Student: The target is the F0F1-type ATP synthase membrane subunit b/b from Anoxybacillus.

Target sequence: MNSYAGDMDEIQKRTEELLTLLVKDGVAYEEQYLKQAVEQLARVVYDLTVVVLNEHIDRETTLQATKTKMKITCNLLENG

Starting binder: NKKEKEIIKKLIGDLQKKVAKKIKKAKQKKSYLEARKEFSKFISKIEKSIDKLFKKVKKENPEDVEIIKKIIKKILKILRLIVIKILKNN

Here is the predicted structure of the unmutated complex.
């Protein structure tokens, strides 16, 4: 059973992982994968905003979807 | 309430579509610096809207709201970095 704090911690860790990847010099990224990463991250911003603003949302399901989108984004940028 | 949720829908629900359109326009202009500036203004607008909306929210644990807000701001910074890389590929 995932807790709210555990989900948020993983999302934070993935966010830092993305920052570390993106500041590396000399790494080439395929534009299609960069665009897909933008798409996933826009949806993450929406998910997190809804978690704060919508008192009726299923927070556990929403944060699980957010974690998945963060993992997909990390994979996109690691494996090009 | 409903009005605040509608504002969020407009600013964030189409974020991916608006980013793609702004990248397309920036490539047509062939001016990296102007495209970067326009995208940064768009992201700043989203950040300011989130700051305003989250201030009005009353939650049992306001520390959770601040944690989520900090994560959102980092993700918006990541979006800026990704778009910079896309624009440089032109």
């Amino acid at each position: 059973m995932n807790s709210y704090a555990g989900d948020m911690d993983e999302i934070q860790k993935r966010t830092e992982e993305l920052l570390t990847l993106l500041v590396k010099d000399g790494v080439a990224y395929e534009e299609q994968y960069l665009k897909q990463a933008v798409e996933q991250l826009a949806r993450v911003v929406y998910d997190l905003t809804v978690v704060v603003l919508n008192e009726h949302i299923d927070r556990e399901t929403t944060l699980q979807a957010t974690k998945t989108k963060m993992k997909i984004t990390c994979n996109l940028l690691e494996n090009g | 309430n409903k009005k605040e949720k509608e504002i969020i829908k407009k600013l964030i629900g189409d974020l991916q579509k608006k980013v793609a359109k702004k990248i397309k326009k920036a490539k047509q202009k062939k001016s990296y610096l102007e495209a970067r500036k326009e995208f940064s203004k768009f992201i700043s607008k989203i950040e300011k809207s989130i700051d305003k909306l989250f201030k009005k929210v009353k939650k049992e644990n306001p520390e959770d709201v601040e944690i989520i807000k900090k994560i959102i701001k980092k993700i918006l910074k990541i979006l800026r970095l990704i778009v910079i890389k896309i624009l440089k590929n032109n």

Tutor: Every structure here is computed, and every gain, loss or tie is a prediction rather than a measurement.

Student: What happens when binder Lys59 goes to Gln, Asp64 to Gly and Leu79 to Arg?

Tutor: The modelled interaction gets weaker. Binder positions 59 and 64 lose their contacts with target Val52 and Tyr4, respectively. On helix 3, Arg79 keeps leucine's contacts with target Val38 and Leu41 and adds a backbone hydrogen bond, but a charge probably suits these nonpolar neighbors poorly.

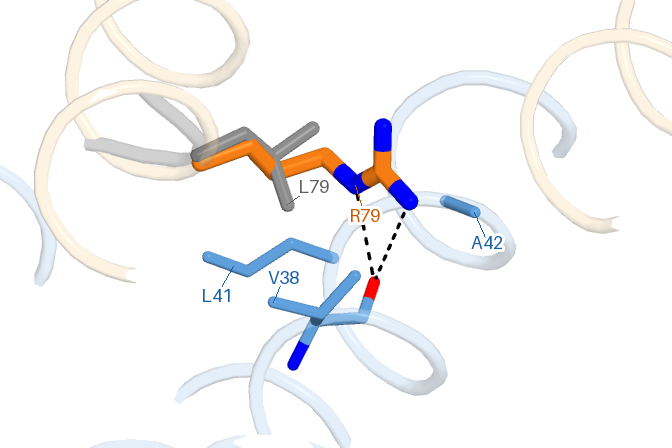
Leu79 to Arg beside target Val38, Leu41 and Ala42, with the old side chain gray, the new one orange and target residues blue. Each close-up shows one of several predicted models, with close polar atoms joined by dashes; the description keeps to bonds found in a majority of the models.

Student: What about Ile12 to Ala, Leu53 to Tyr and Ile86 to Tyr?

Tutor: The predicted effect is neutral, so the starting design remains the incumbent. The binder's Tyr86 keeps isoleucine's packing and adds a hydrogen bond to target Glu31. Its Ala12 trades target Val45 for Thr49, while its position 53 stays at the fringe.

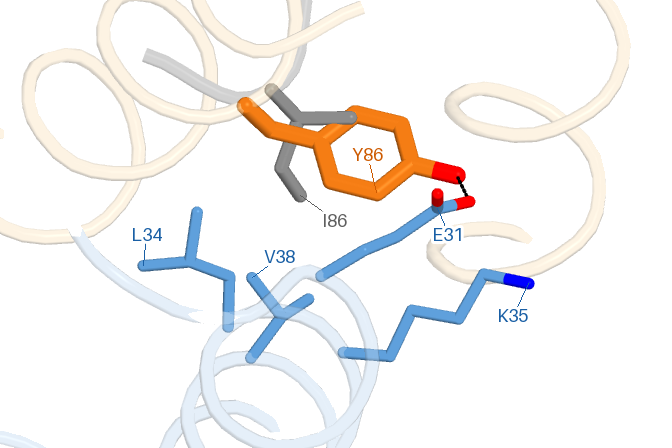
Ile86 to Tyr with target Glu31, Leu34, Lys35 and Val38.

Student: And Leu53 to Met, Leu79 to Glu and Leu81 to Pro?

Tutor: This variant is less likely to bind, by the model. Binder Met53 reaches the target's own Leu53, but Glu79 loses target Val38 and Pro81 only grazes target Leu22. A proline this far into helix 3 may also distort it.

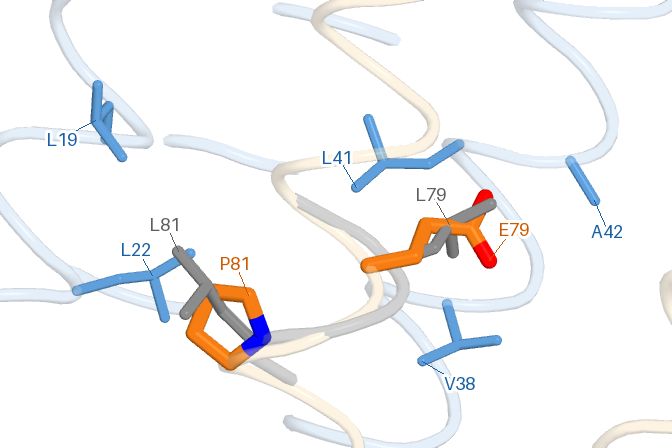
Leu79 to Glu and Leu81 to Pro near target Leu22, Val38 and Leu41.

Student: How do Lys9 to Ile, Ile12 to Met and Ile82 to Leu fare?

Tutor: The predicted effect is positive, and this becomes the incumbent. On helix 1, Ile9 rests against target Leu53 where lysine made little contact, and Met12 exchanges target Val45 for Thr49. Binder Leu82 leaves target Leu34 for Ala37 and Leu77. Better nonpolar fit is plausible, though no single change can take the credit.

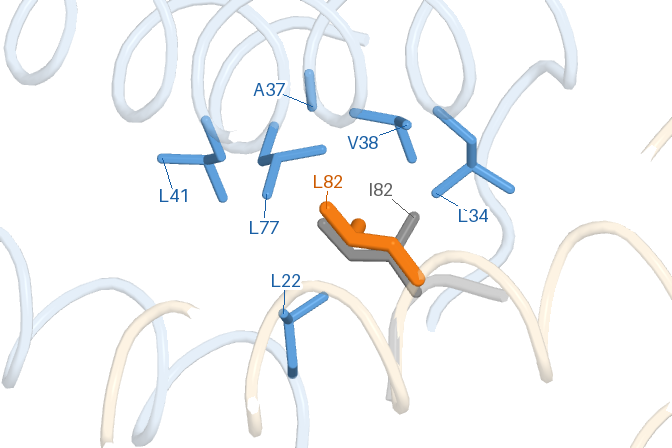
Ile82 to Leu among target Leu22, Leu34, Ala37, Val38 and Leu77.

Student: What comes of Leu15 to Glu, Leu81 to Met and Leu82 to Glu?

Tutor: The modelled interaction gets much weaker. Binder position 15 loses target Ala42 and Val45, and Glu82 loses target Ala37 and Leu77. Met81 adds target Val23, but that probably cannot offset putting carboxylates, which favor water, against hydrophobic surfaces.

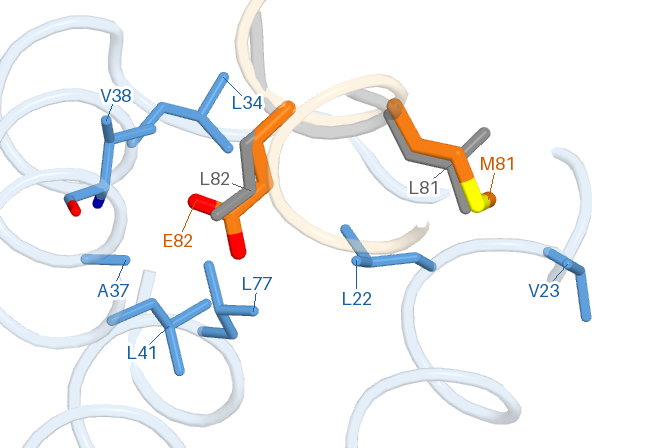
Leu82 to Glu and Leu81 to Met near target Leu22, Val23, Ala37 and Val38.

Student: Suppose Glu60 goes to Asp, Leu79 to Val and Lys85 to Ser?

Tutor: That is expected to be a weaker binder. Its loop position 60 has no lasting contact either way. The shorter Val79 loses target Val38, and Ser85 gives up lysine's packing on target Leu22 and Tyr29 along with a backbone hydrogen bond. Lost reach may be the cost.

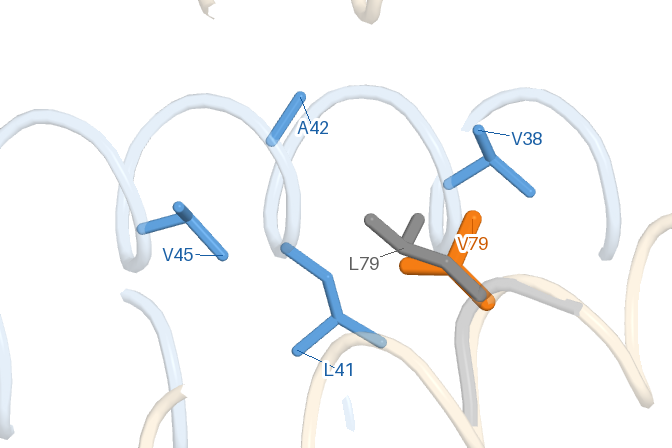
Leu79 to Val beside target Val38, Leu41, Ala42 and Val45.

Student: What about Ile9 to Met, Gln16 to Ser and Phe54 to Tyr?

Tutor: Predicted binding is about the same. Binder Met9 extends from target Leu53 to Tyr46 and Val50, while Ser16 loosens its contact with target Glu39. On helix 2, Tyr54 loses phenylalanine's contacts with target Val52 and Leu53. Gains and losses may cancel.

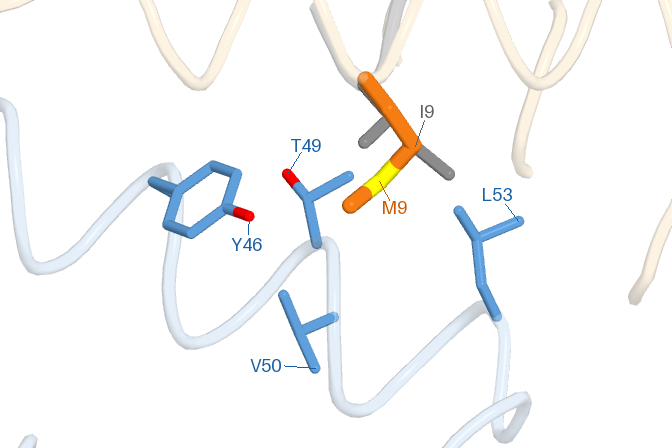
Ile9 to Met with target Tyr46, Thr49, Val50 and Leu53.

Student: And Gln16 to Met, Ile75 to Ser and Lys77 to Val?

Tutor: The predicted effect is negative. Binder Met16 moves from target Glu39 to Ala42, Arg43 and Tyr46, and Val77 keeps target Leu19. Ser75 only brushes target Leu41, Val44 and Val45, which isoleucine packed against, and its hydroxyl may be poorly satisfied there.

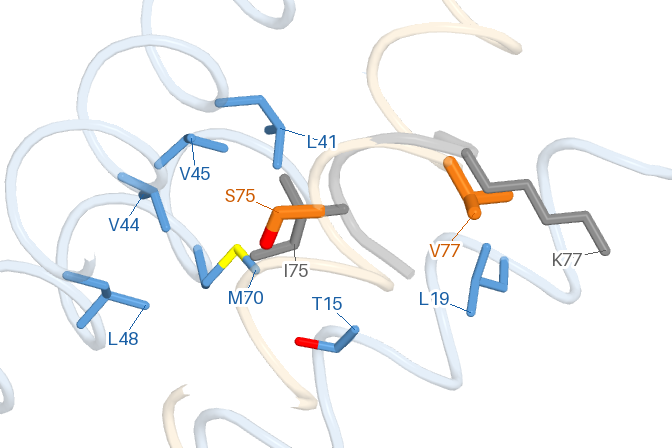
Ile75 to Ser and Lys77 to Val near target Leu19, Leu41, Val44 and Val45.

Student: How about Ile8 to Leu, Gln16 to Pro and Ile75 to Leu?

Tutor: This is expected to be a stronger binder, and it takes over as the incumbent. Its Leu8 settles against target Thr49 and Leu53, where isoleucine had little contact. Pro16 moves from target Glu39 to Ala42 and Arg43, and Leu75 trades target Leu41 for Thr15 and Met70. Leucine's different branching may fit better; proline's contribution is unclear, since it usually strains helices.

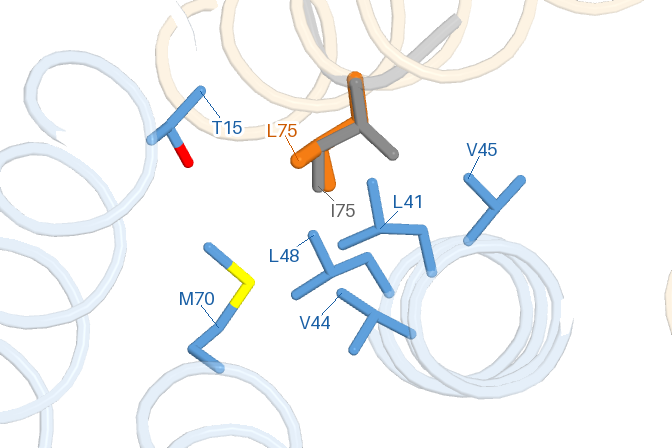
Ile75 to Leu among target Thr15, Leu41, Val44, Val45 and Met70.

Student: What follows from Leu15 to Val, Ile23 to Phe and Leu75 to Phe?

Tutor: By the model, it is far less likely to bind. Binder Phe23 gains target Lys35, and Phe75 adds target Ile11, Leu41 and Leu48, but Val15 loses target Val45. That loss, or crowding by the ring at 75, could outweigh the added contacts.

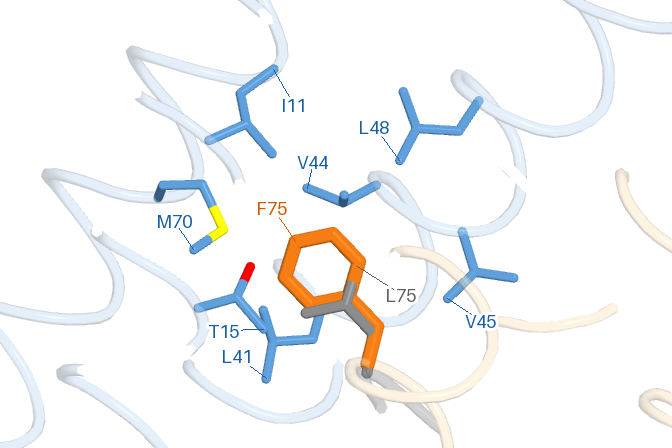
Leu75 to Phe with target Ile11, Leu41, Val45 and Leu48.

Student: And Met12 to Phe, Leu79 to His and Leu82 to Trp?

Tutor: The predicted effect is strongly negative. Binder Phe12 keeps methionine's partners, His79 hydrogen-bonds to the backbone of target Val38 and Ala42, and Trp82 spreads onto target Leu18, Leu34, Leu41 and Thr73. The contacts alone don't explain the drop, though the combined rings may be too bulky.

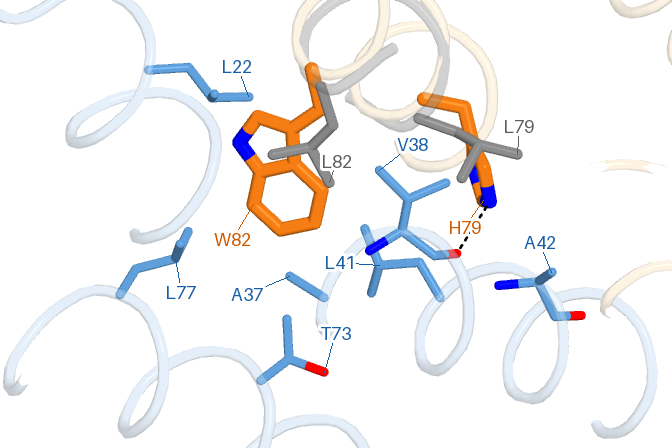
Leu82 to Trp and Leu79 to His near target Leu22, Val38, Ala42 and Thr73.

Student: What about Leu8 to Val, Leu15 to Ile and Ile72 to Tyr?

Tutor: A much weaker binder is expected. Its Val8 loses target Leu53, and Ile15, like valine earlier, misses target Val45. Tyr72 hydrogen-bonds to target Thr49, but binder Ile68 loses target Leu48. Beta-branched side chains may lack the reach needed at 8 and 15.

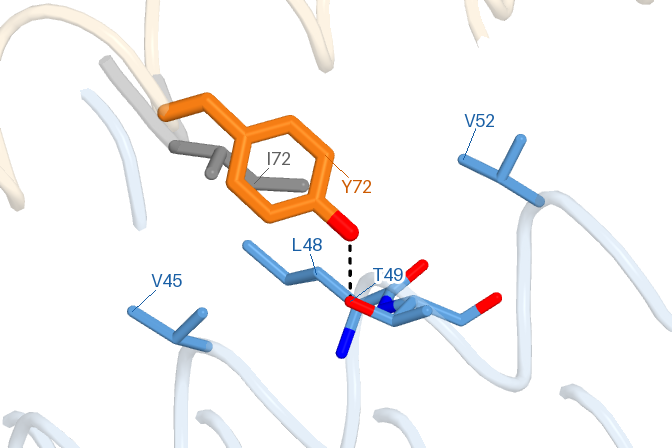
Ile72 to Tyr beside target Val45, Leu48, Thr49 and Val52.

Student: How do Met12 to Gln, Ile68 to Asn and Leu75 to Met do?

Tutor: The interaction weakens in the model. Binder Met75 keeps leucine's partners, but Gln12 loses target Thr49, and Asn68 exchanges packing on target Met8 and Leu48 for a hydrogen bond to Tyr4. The amides probably cover these surfaces less well.

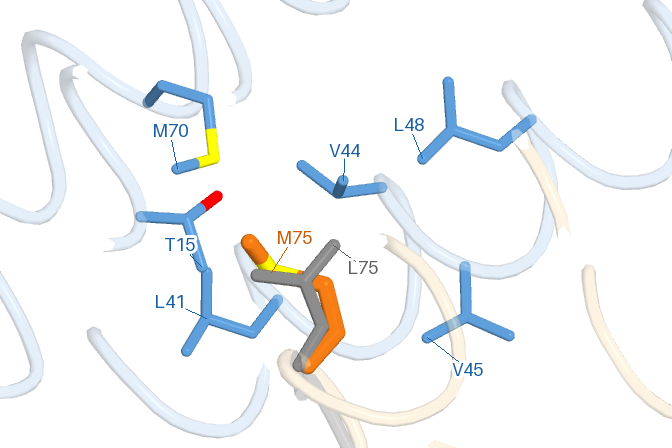
Leu75 to Met among target Thr15, Val44, Val45 and Met70.

Student: Suppose Phe54 goes to Trp, Val57 to Arg and Leu79 to Trp?

Tutor: The modelled interaction becomes far weaker. Binder Trp54 loses most of phenylalanine's contact. Arg57, in a loop, and Trp79 gain hydrogen bonds to the target backbone, yet binder Leu15 loses target Ala42 and Val45. The large ring at 79 may displace it.

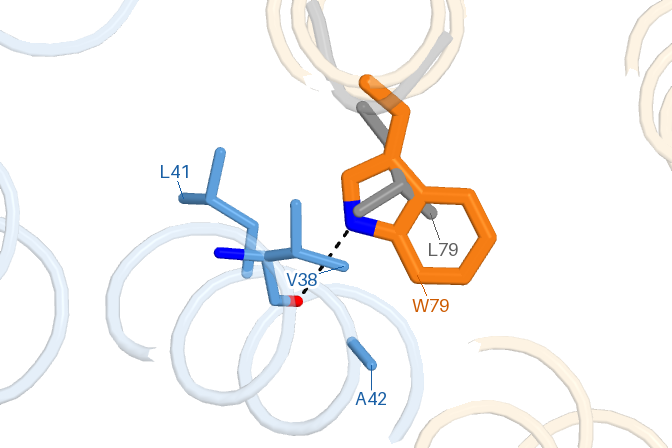
Leu79 to Trp beside target Val38, Leu41 and Ala42.

Student: And Asp64 to Gln, Leu81 to Met and Leu82 to Phe?

Tutor: There is no clear predicted difference. Binder Gln64 keeps target Tyr4, Met81 adds target Leu19, and Phe82 adds target Leu34 and Leu41. Binder Leu15 and Leu75 both slip off target Val45, so the ring seems tolerated, perhaps at a price elsewhere.

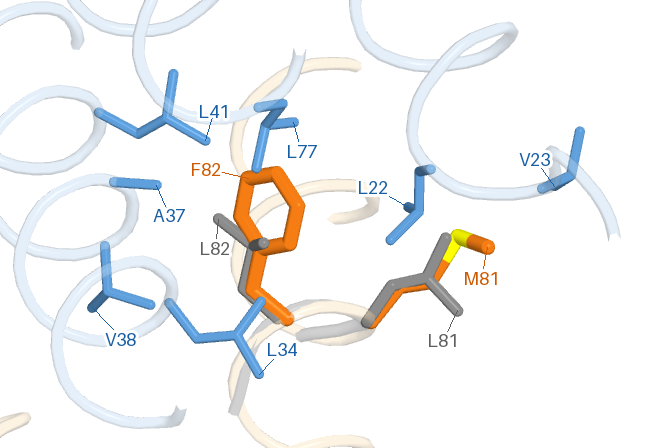
Leu82 to Phe and Leu81 to Met near target Leu22, Leu34, Val38 and Leu41.

Student: What comes of Ile9 to Gln, Lys27 to Phe and Ile72 to Leu?

Tutor: The model makes this one less likely to bind. Binder Leu72 adds target Val45, but Gln9 only skims target Leu53, and Phe27 forfeits lysine's salt bridge with target Glu31. Either loss could matter.

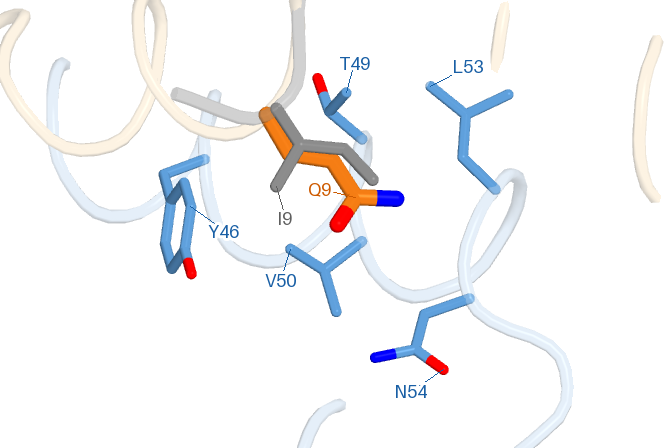
Ile9 to Gln with target Tyr46, Val50, Leu53 and Asn54.

Student: What about Gly13 to Ser, Leu75 to Ala and Leu81 to Glu?

Tutor: The modelled interaction holds roughly steady. Binder Ala75 gives up most of leucine's packing, and Glu81 hardly meets target Leu22. Ser13 gains target Tyr46 and binder Ile72 picks up target Val45, which may compensate. A large side chain at 75 thus appears dispensable here.

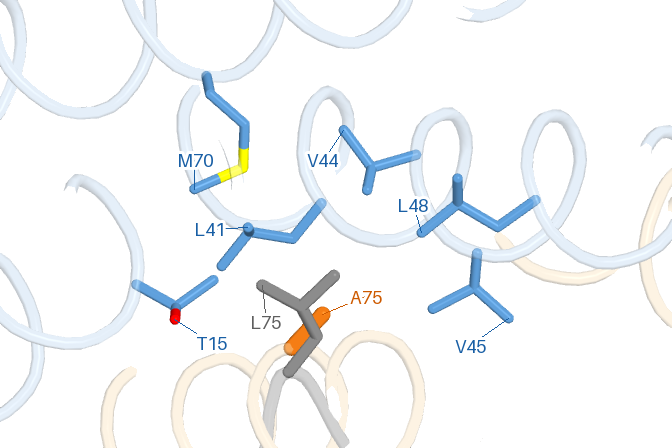
Leu75 to Ala among target Thr15, Leu41, Val44, Val45 and Met70.

Student: How about Pro16 to Ala, Leu53 to Ile and Leu79 to Glu?

Tutor: A weaker binder is predicted. Its Ala16 keeps proline's partners, and its Ile53 scarcely reaches the target. Glu79 retains target Val38 and adds Leu41 and a backbone hydrogen bond to Ala42, but burying its charge may cost more than that returns.

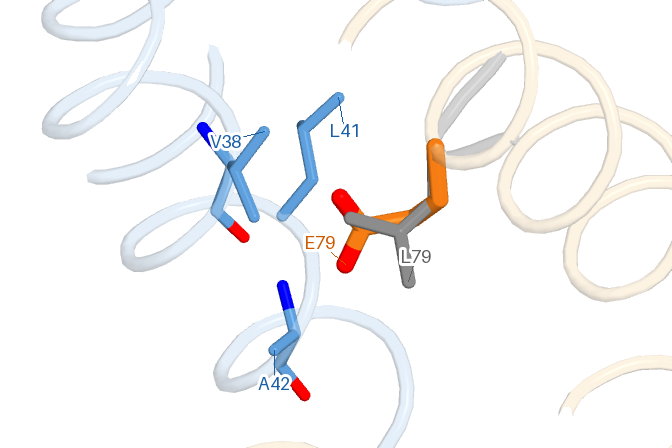
Leu79 to Glu beside target Val38, Leu41 and Ala42.

Student: And Gly13 to Phe, Leu76 to Phe and Asn89 to Ile?

Tutor: The predicted effect is negligible. Binder Phe13 and Ile89 firm up faint contacts with target Tyr46 and Glu31, respectively, and Phe76 keeps target Val45. Binder Leu8 loses target Leu53 and Leu15 loses target Val45, possibly offsetting those gains.

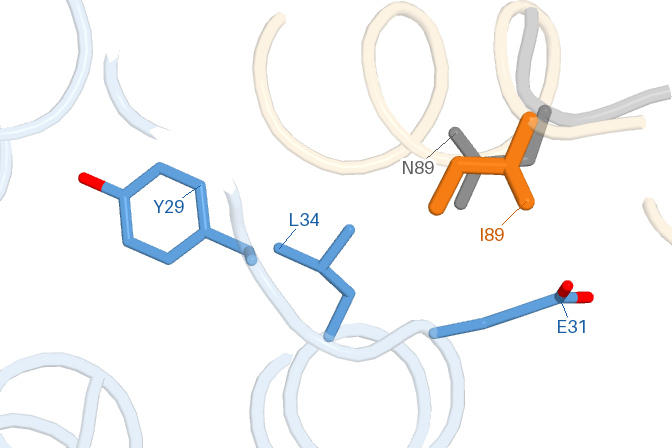
Asn89 to Ile near target Tyr29, Glu31 and Leu34.

Student: Which design comes out best overall?

Tutor: The incumbent carrying Ile8 to Leu, Lys9 to Ile, Ile12 to Met, Gln16 to Pro, Ile75 to Leu and Ile82 to Leu. It is expected to be a much stronger binder than the start, and its interface is predicted with confidence.

Final sequence: NKKEKEILIKLMGDLPKKVAKKIKKAKQKKSYLEARKEFSKFISKIEKSIDKLFKKVKKENPEDVEIIKKIIKKLLKILRLLVIKILKNN

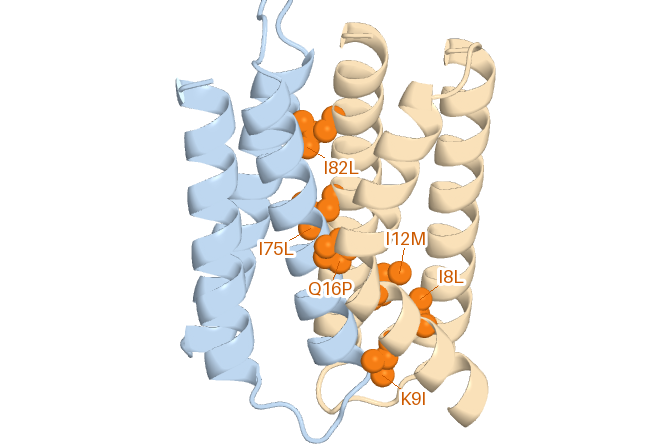
The final complex, with the target pale blue, the binder pale orange and side chains that differ from the start as orange spheres.

Student: So what does this target want from a binder?

Tutor: The predictions favor medium-sized nonpolar side chains along binder helices 1 and 3, though grouped changes leave each position's role an inference. On helix 1, Leu8, Ile9 and Met12 cover target Tyr46, Thr49 and Leu53, and Leu15 meets target Ala42 and Val45. On helix 3, Ile68, Ile71 and Ile72 gather around target Leu48, while Ile78, Leu79 and Leu82 cover target Leu22, Val38 and their neighbors. At the edges, binder Lys27 and Lys74 pair with target Glu31 and Glu16, respectively.

Leucine looks safest at binder positions 15 and 79, since every variant replacing either is predicted to be weaker. Position 82 can accept phenylalanine, 75 alanine, and 81 methionine or glutamate. The predictions disfavor charges at 15, 79 or 82, tryptophan at 79 or 82, and hydrogen bonds gained at the expense of nonpolar packing.